The target was a MarR family transcriptional regulator from Actinomycetes.

Target sequence: MSEEPGVVETWRALAQRYHDASCALERELQERHGLGMSEFEVIDRLAGAAEAKLRMQELGEQVHLSQSALSRAVARLERDGLVCRALCEQDRRGVFVALTEAGRHRQEAARPTQRAVLSEVLGDPDLRGETHLDSKGSPLGIAGQRASVA

Starting minibinder sequence: GDAEMEAILEYILNFVYNAGGGASDAEYLATLEAFAAWIRRYAPDDEDFQDALRIIEQKIAINRRAQ

Here is the predicted structure of the unmutated complex.
Amino acid sequence: MSEEPGVVETWRALAQRYHDASCALERELQERHGLGMSEFEVIDRLAGAAEAKLRMQELGEQVHLSQSALSRAVARLERDGLVCRALCEQDRRGVFVALTEAGRHRQEAARPTQRAVLSEVLGDPDLRGETHLDSKGSPLGIAGQRASVA
Amino acid sequence: GDAEMEAILEYILNFVYNAGGGASDAEYLATLEAFAAWIRRYAPDDEDFQDALRIIEQKIAINRRAQ
Repeated sequence: MSEEPGVVETWRALAQRYHDASCALERELQERHGLGMSEFEVIDRLAGAAEAKLRMQELGEQVHLSQSALSRAVARLERDGLVCRALCEQDRRGVFVALTEAGRHRQEAARPTQRAVLSEVLGDPDLRGETHLDSKGSPLGIAGQRASVA
Repeated sequence: GDAEMEAILEYILNFVYNAGGGASDAEYLATLEAFAAWIRRYAPDDEDFQDALRIIEQKIAINRRAQ
């Protein structure tokens, strides 16, 4: 009876899985593609959008970042030539972000890496509890796992 | 401090990216101009505020042309 998870334990398990996946994504995307996790999410969402373009407001809602964090990610991507912010005369208040050709190529190159990391970390939750997942390319769940988000 | 500057940046960017939050055209333009003046005075060397200022100045220019 002592092993039934309550709602707090369920929340903590979810937070830990998110934390582990995020750490692995940041490492692998940065090392292989020079992208942060948030930067990849931005270009990935743009690649799936009509005309590879979204309003900054829409993008922020999809990627779940504060406005300042989103703006920093977009500014870094723009500096690297992967996106551009565009204005529209028909919508004088809107700020749009569009994926460039270079951004599209970077998203295509990085997408298999991102998918592989997510599959590795999230694909078999029951086995992670039994196996410790310490093999090559395994999730970051190191001994003494950090309390996830407070 | 840094926390206060972050909150100010967040407030400015929320206004800009949410199209002025229902402000009239006159209120929108006046608010953008006030943000621009504040950034020039108090955050002239901050990269994040300077990036925001670039967008704000473009929006000011577009909205003045529509007058």

All structures and mutational effects described here come from computation, and none was measured in an experiment.

The first step, Ala19→Gln in the loop after the binder's first helix, was predicted to be neutral. Alanine lay against the target's Arg93 and formed a hydrogen bond to it through its own backbone. Glutamine preserved both interactions, but its longer side chain found no new partner. Although a salt bridge appeared elsewhere, between binder Glu47 and target Arg79, it brought no net benefit. The starting design remained the reference, the best design so far, on which the next mutation was made.

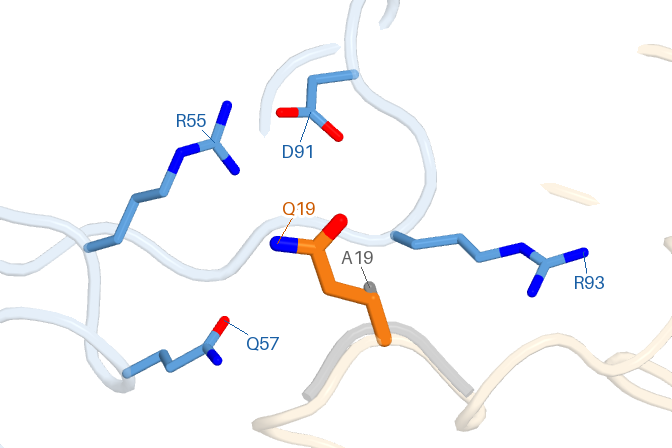
Ala19→Gln near target Arg55, Gln57, Asp91 and Arg93, with the old side chain in gray, the new one in orange and the target's residues in blue. Dashes in these pictures mark polar contacts in a single prediction; the text counts only contacts that most of the models share.

In the binder's third helix, Asn63→Gln was predicted to be harmless. Asparagine had made hydrogen bonds to the target's Arg92, including its backbone, whereas glutamine, the same amide on a longer stem, only grazed Arg92 and Arg93. A few contacts elsewhere also lapsed, among them the hydrogen bond from binder Tyr17 to target Ser71. The lack of a penalty suggested that the bonds at position 63 contributed little, perhaps because water can satisfy such groups about as well. Asn63 was retained.

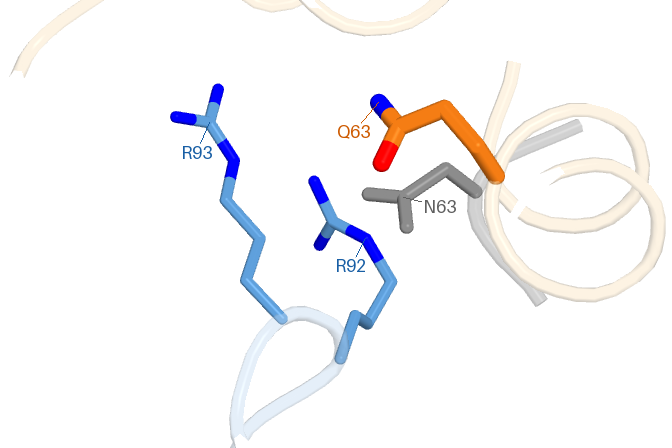
Asn63→Gln beside target Arg92 and Arg93.

Lys59→Asn, one turn earlier in the same helix, was also predicted to make little difference. The lysine had stretched along the target's Leu87, Arg92 and Arg93 and donated hydrogen bonds to the backbone of the loop from Arg92 to Gly94. The shorter asparagine gave these up and made only glancing contact with the area. Lysine's bonds may have done little more than repay the cost of holding a positive charge next to arginines. The reference was unchanged.

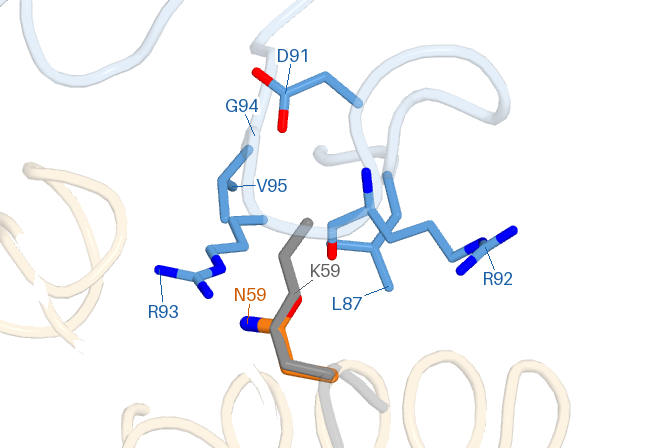
Lys59→Asn with target Leu87, Val95 and the loop from Asp91 to Gly94.

The next step, Ala19→Glu in the binder's loop, was predicted to be helpful. Glutamate kept the backbone hydrogen bond and the close fit to target Arg93, and it added a salt bridge with Arg55 and contact with Gly94. Nearby, binder Tyr17 settled against target Ser71. Glutamine, of nearly the same size, had gained neither new partner, so the added contacts plausibly explained the benefit, even though the carboxylate also came close to the like charge of target Asp91. The design with Glu19 became the reference.

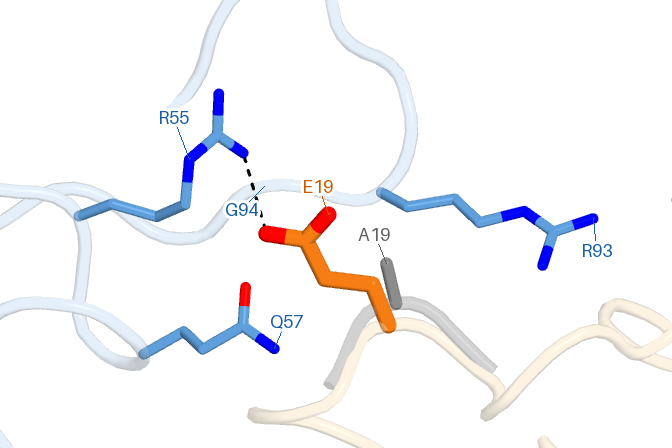
Ala19→Glu among target Arg55, Gln57, Arg93 and Gly94.

Tyr17→Thr, near the end of the binder's first helix, was predicted to be harmful. The tyrosine had rested against the target's Met56 and Ser71 and formed a hydrogen bond with the serine. Threonine still touched Met56 and made a hydrogen bond to Gln67, but it no longer reached Ser71. A small polar residue apparently could not replace the broad surface of an aromatic ring, and its branched side chain is also less comfortable in a helix. Tyr17 stayed.

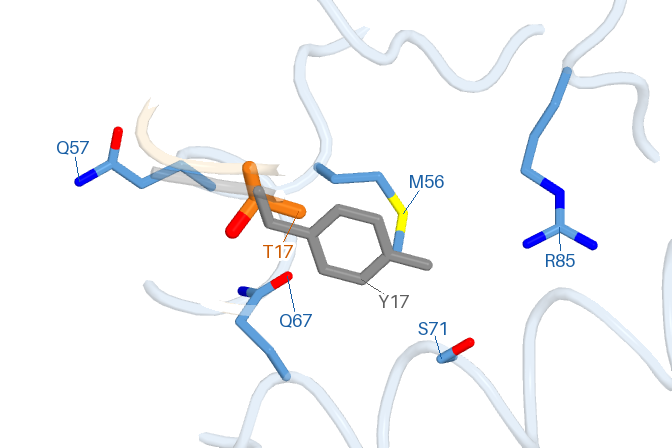
Tyr17→Thr with target Met56, Gln57, Gln67, Ser71 and Arg85.

No appreciable change was predicted for Gln58→Phe in the third helix. Both side chains leaned on the target's Leu87, and the only addition was a contact between binder Ile62 and target Glu89. An aromatic ring next to a leucine can be favorable, but this one found no further partner and may have remained too exposed to gain much from being hydrophobic. The mutation was not carried forward.

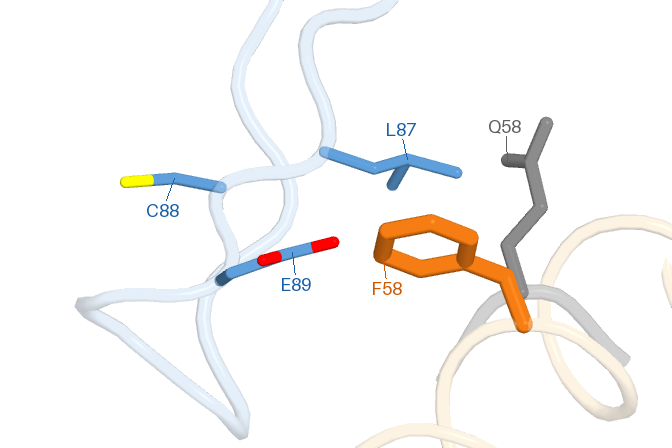
Gln58→Phe next to target Leu87, Cys88 and Glu89.

At the neighboring position, Lys59→Leu was predicted to be helpful. In the reference, lysine lay along target Arg92 and Arg93 and made hydrogen bonds to the backbone of Arg92 and Gly94. Leucine abandoned those bonds and nestled against Leu87, Arg93 and Val95. The design improved even though binder Glu19 lost touch with target Gly94 and binder Arg54 lost its salt bridge with target Glu78.

Asparagine had also removed the positive charge, without benefit, so the likelier explanation was a nonpolar side chain large enough to cover the hydrophobic patch formed by Leu87 and Val95. The design carrying both Glu19 and Leu59 became the reference.

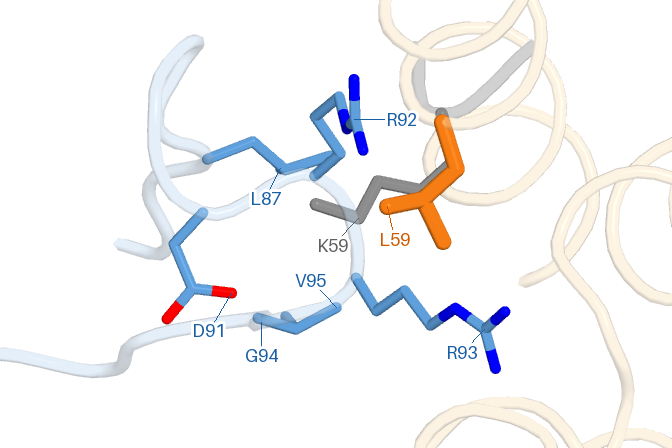
Lys59→Leu with target Leu87, Arg92, Arg93, Gly94 and Val95.

Ser24→Glu, in the loop leading into the binder's second helix, was predicted to be neutral. Serine's backbone had made a hydrogen bond to target Arg93, while glutamate only brushed that residue, and binder Tyr17 lost its contact with target Gln67. Placing an acid near an arginine was not enough to create a salt bridge, possibly because binder Asp25 already paired with Arg93. Ser24 was kept.

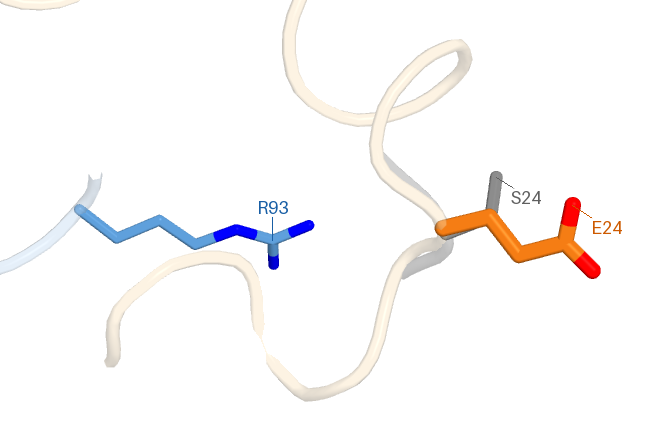
Ser24→Glu beside target Arg93.

The predicted effect of Asn18→Gln, at the end of the first helix, was negligible. The asparagine had made a hydrogen bond to target Gln57 in the starting design, but by this stage it scarcely reached that residue. Glutamine made similarly faint contact with Gln57 and Gln67, while the adjacent binder Tyr17 picked up target Val95. Position 18 appeared to lie at the fringe of the interface, and the reference stood.

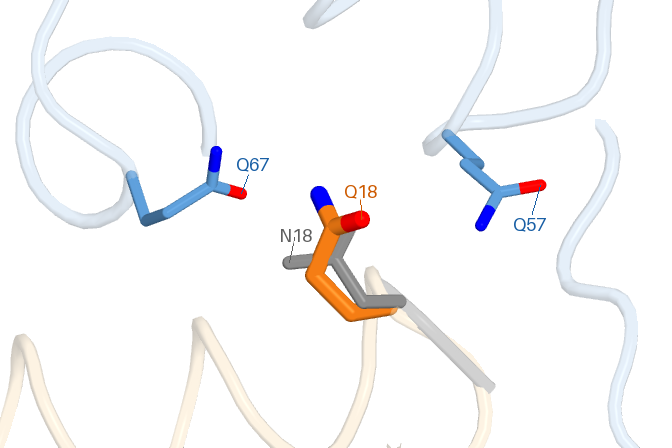
Asn18→Gln near target Gln57 and Gln67.

Asp51→Ser in the third helix was predicted to be harmful. The aspartate had formed a salt bridge with the target's Arg85 while sitting close to the like-charged Glu78. Serine removed both the attraction and the repulsion and was left with only marginal contact to Ala75 and Arg85. The result implied that the salt bridge was worth more than the repulsion cost. The acid may also have offset the charge of binder Arg54, which lay near the same target arginine. Asp51 remained in place.

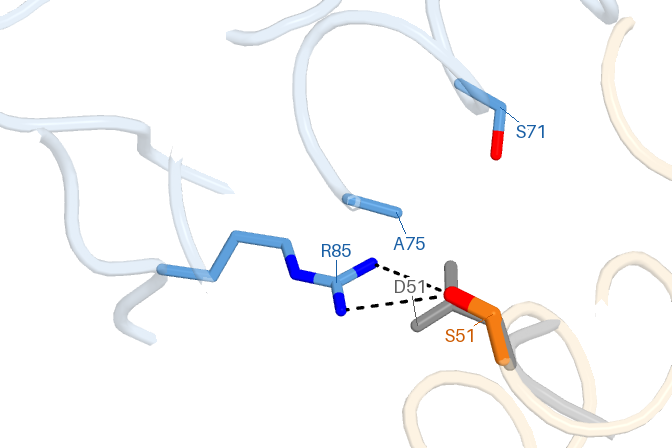
Asp51→Ser with target Ser71, Ala75 and Arg85.

For Glu10→Ser, in the middle of the first helix, the prediction was likewise harmful. Glutamate had lain against target Ser66 and Gln67, making hydrogen bonds to the backbone of Gln67 and Ser68 and to the Ser68 side chain. These residues mark the start of a target helix, where backbone amides lack their usual partners and readily accept a capping carboxylate. Serine, short and uncharged, hardly reached Ser68, and loss of the cap was the probable cause. Contacts gained by binder Tyr17 and Arg54 did not compensate, and Glu10 was retained.

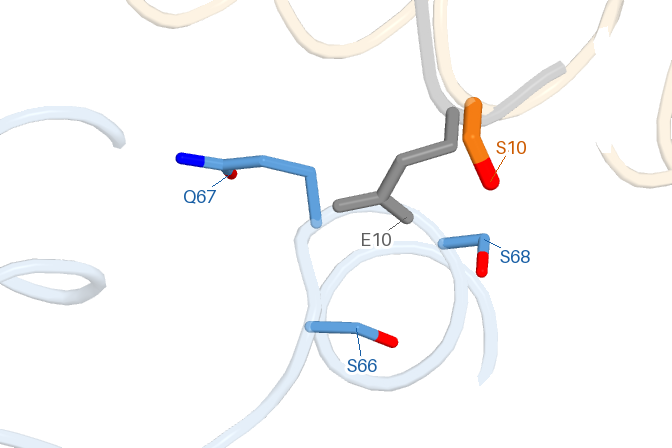
Glu10→Ser facing target Ser66, Gln67 and Ser68.

One turn further along, Leu13→Thr was predicted to be harmless. Leucine had covered the target's Gln67, Ser68 and Ser71. Threonine maintained contact with Gln67 and Ser71 and formed a hydrogen bond to the backbone of Ser68. Around it, binder Tyr17 left Gln67 and Ser71 for Val95 and a hydrogen bond with Arg85, and binder Asp51 came against target Ala75. Gains and losses seemed to cancel on this largely polar surface, so the reference kept Leu13.

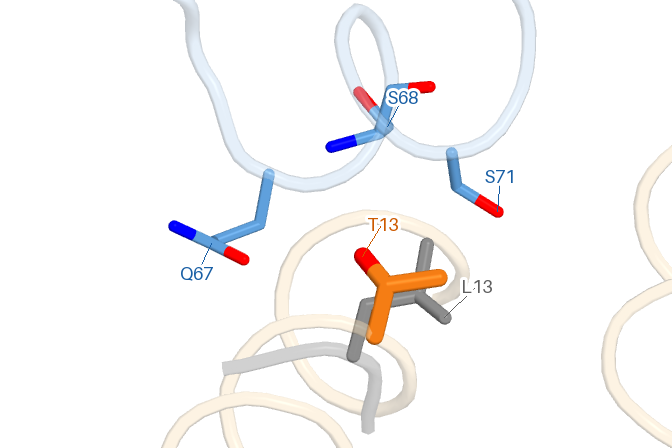
Leu13→Thr against target Gln67, Ser68 and Ser71.

Back in the binder's loop, Glu19→Met was predicted to be neutral. Methionine preserved the backbone hydrogen bond and contact with target Arg93 and also touched Gly94. It lost the salt bridge with Arg55 but escaped the repulsion from Asp91, and the salt bridge between binder Arg54 and target Glu78 returned. A negative charge was therefore not essential at position 19, where added nonpolar contact and relief of repulsion could apparently stand in for it. With no clear gain, Glu19 stayed.

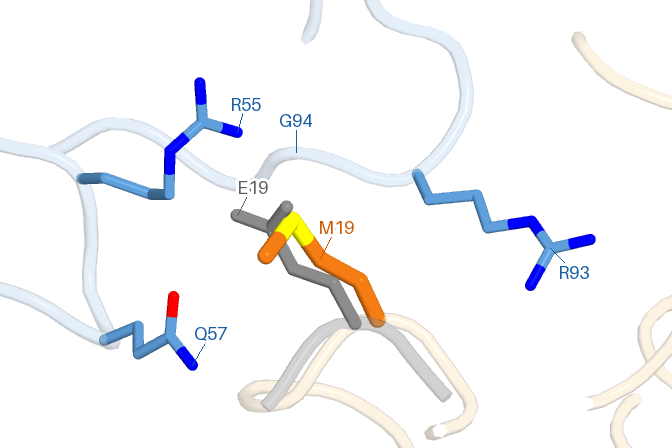
Glu19→Met among target Arg55, Gln57, Arg93 and Gly94.

Gln58→Met in the third helix was predicted to leave binding essentially unchanged. Methionine rested on target Leu87 just as glutamine had. Elsewhere, binder Tyr17 exchanged target Ser71 for Val95, and binder Arg54 paired with target Glu78. With amide, aromatic and thioether side chains all faring alike, position 58 seemed largely indifferent to chemistry, in contrast to position 59 beside it. The mutation was set aside.

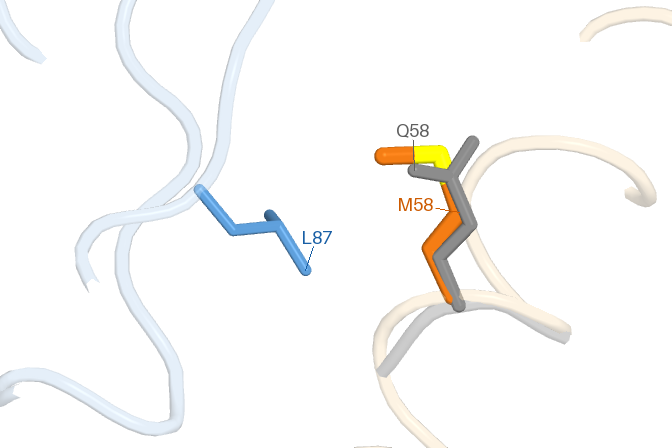
Gln58→Met beside target Leu87.

Near the binder's C-terminus, Ala66→Gln was predicted to be harmless. Alanine touched the target's Arg92, and glutamine did the same without adding a hydrogen bond. The only other change was a contact between binder Tyr17 and target Val95. The extra atoms at the tip of the third helix probably extended into solvent, and Ala66 was retained.

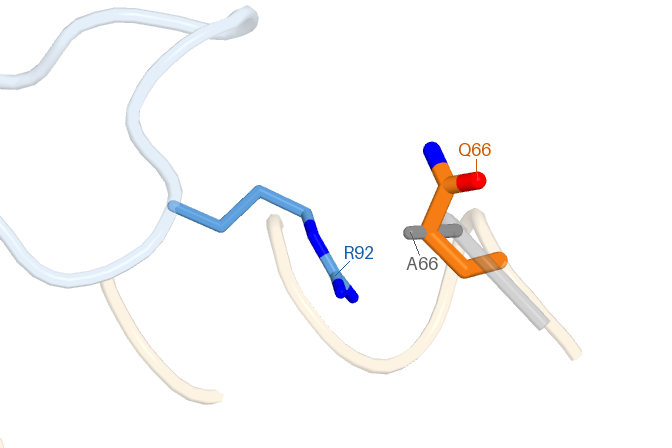
Ala66→Gln next to target Arg92.

The step Ala26→Glu, in the second helix, was predicted to be inconsequential. Neither residue made any lasting contact with the target, so the additional negative charge had no direct partner. The salt bridge between binder Arg54 and target Glu78 reappeared, but it had come and gone with several unrelated mutations and was probably a marginal interaction. The reference did not change.

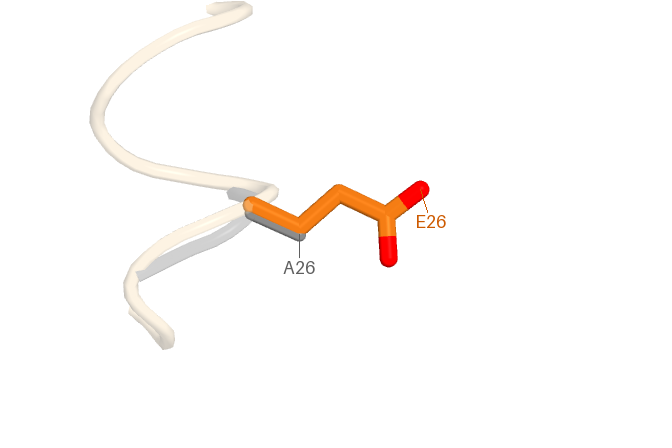
Ala26→Glu, with no target residue close enough to be drawn.

Shortening the acid in the binder's loop, Glu19→Asp, was predicted to be neutral. Aspartate kept the salt bridge with target Arg55 as well as the backbone hydrogen bond and contact with Arg93, and it no longer crowded Asp91. Minor shifts at binder Tyr17 and Arg54 accompanied it. Across the series, glutamate, aspartate and methionine each reached Arg55 or Gly94, whereas alanine and glutamine did not, which may explain how they fared. Glu19 was kept.

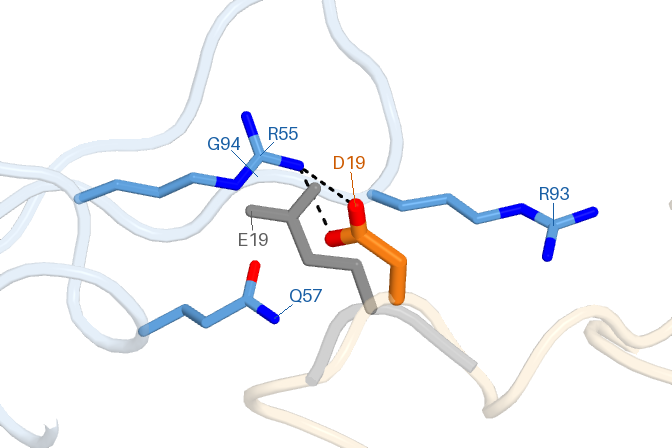
Glu19→Asp with target Arg55, Gln57, Arg93 and Gly94.

Tyr17→Phe in the first helix was predicted to be harmless. Removing the hydroxyl eliminated the hydrogen bond to target Ser71, but the ring still lay against Met56, Gln67 and Ser71. Set beside the penalty for threonine, which had a hydroxyl but no ring, this pointed to the bulk of the ring as the useful feature. Phenylalanine offered no advantage, however, and Tyr17 remained.

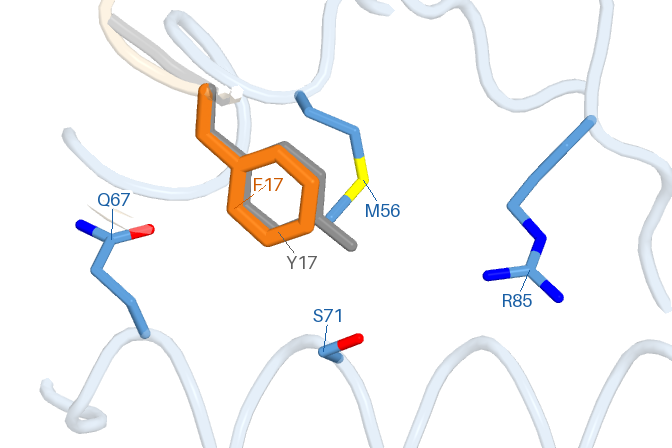
Tyr17→Phe with target Met56, Gln67, Ser71 and Arg85.

The best design overall thus differed from the start only by Ala19→Glu and Lys59→Leu. It was predicted to be far better than the starting design, and its interface was modelled with confidence.

Final minibinder sequence: GDAEMEAILEYILNFVYNEGGGASDAEYLATLEAFAAWIRRYAPDDEDFQDALRIIEQLIAINRRAQ

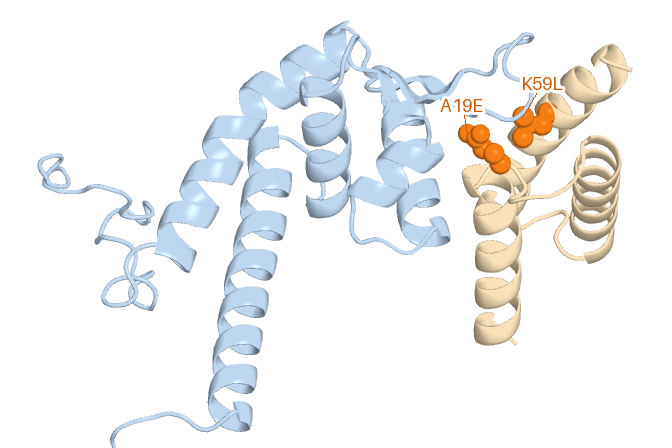
The whole final complex, with the target in pale blue, the binder in pale orange and the side chains that differ from the start as orange spheres.

For this target, the predictions favored a binder that combined well-placed acids with nonpolar cover. In the binder's first helix, they favored glutamate at position 10 to cap the target helix at Gln67 and Ser68, and an aromatic ring at position 17, with or without a hydroxyl, against Met56 and Ser71. In the third helix, they favored aspartate at position 51 opposite target Arg85, and leucine at position 59 over Leu87 and Val95. Binder position 19 did best with a side chain that engaged target Arg55 or Gly94 while its backbone held Arg93, and glutamate, aspartate and methionine served about equally. Binder Glu6 and Asp48 paired with target Arg72, and binder Asp25 with Arg92 and Arg93, although their importance was not tested.

The changes to avoid, according to the predictions, were small polar replacements at binder positions 10, 17 and 51, and lysine or asparagine at position 59 represented a missed opportunity. Positions 13, 18, 24, 26, 58, 63 and 66 tolerated the mutations tried but gained nothing from them. Added charge or hydrophobic bulk was predicted to help only where the side chain reached a complementary part of the target.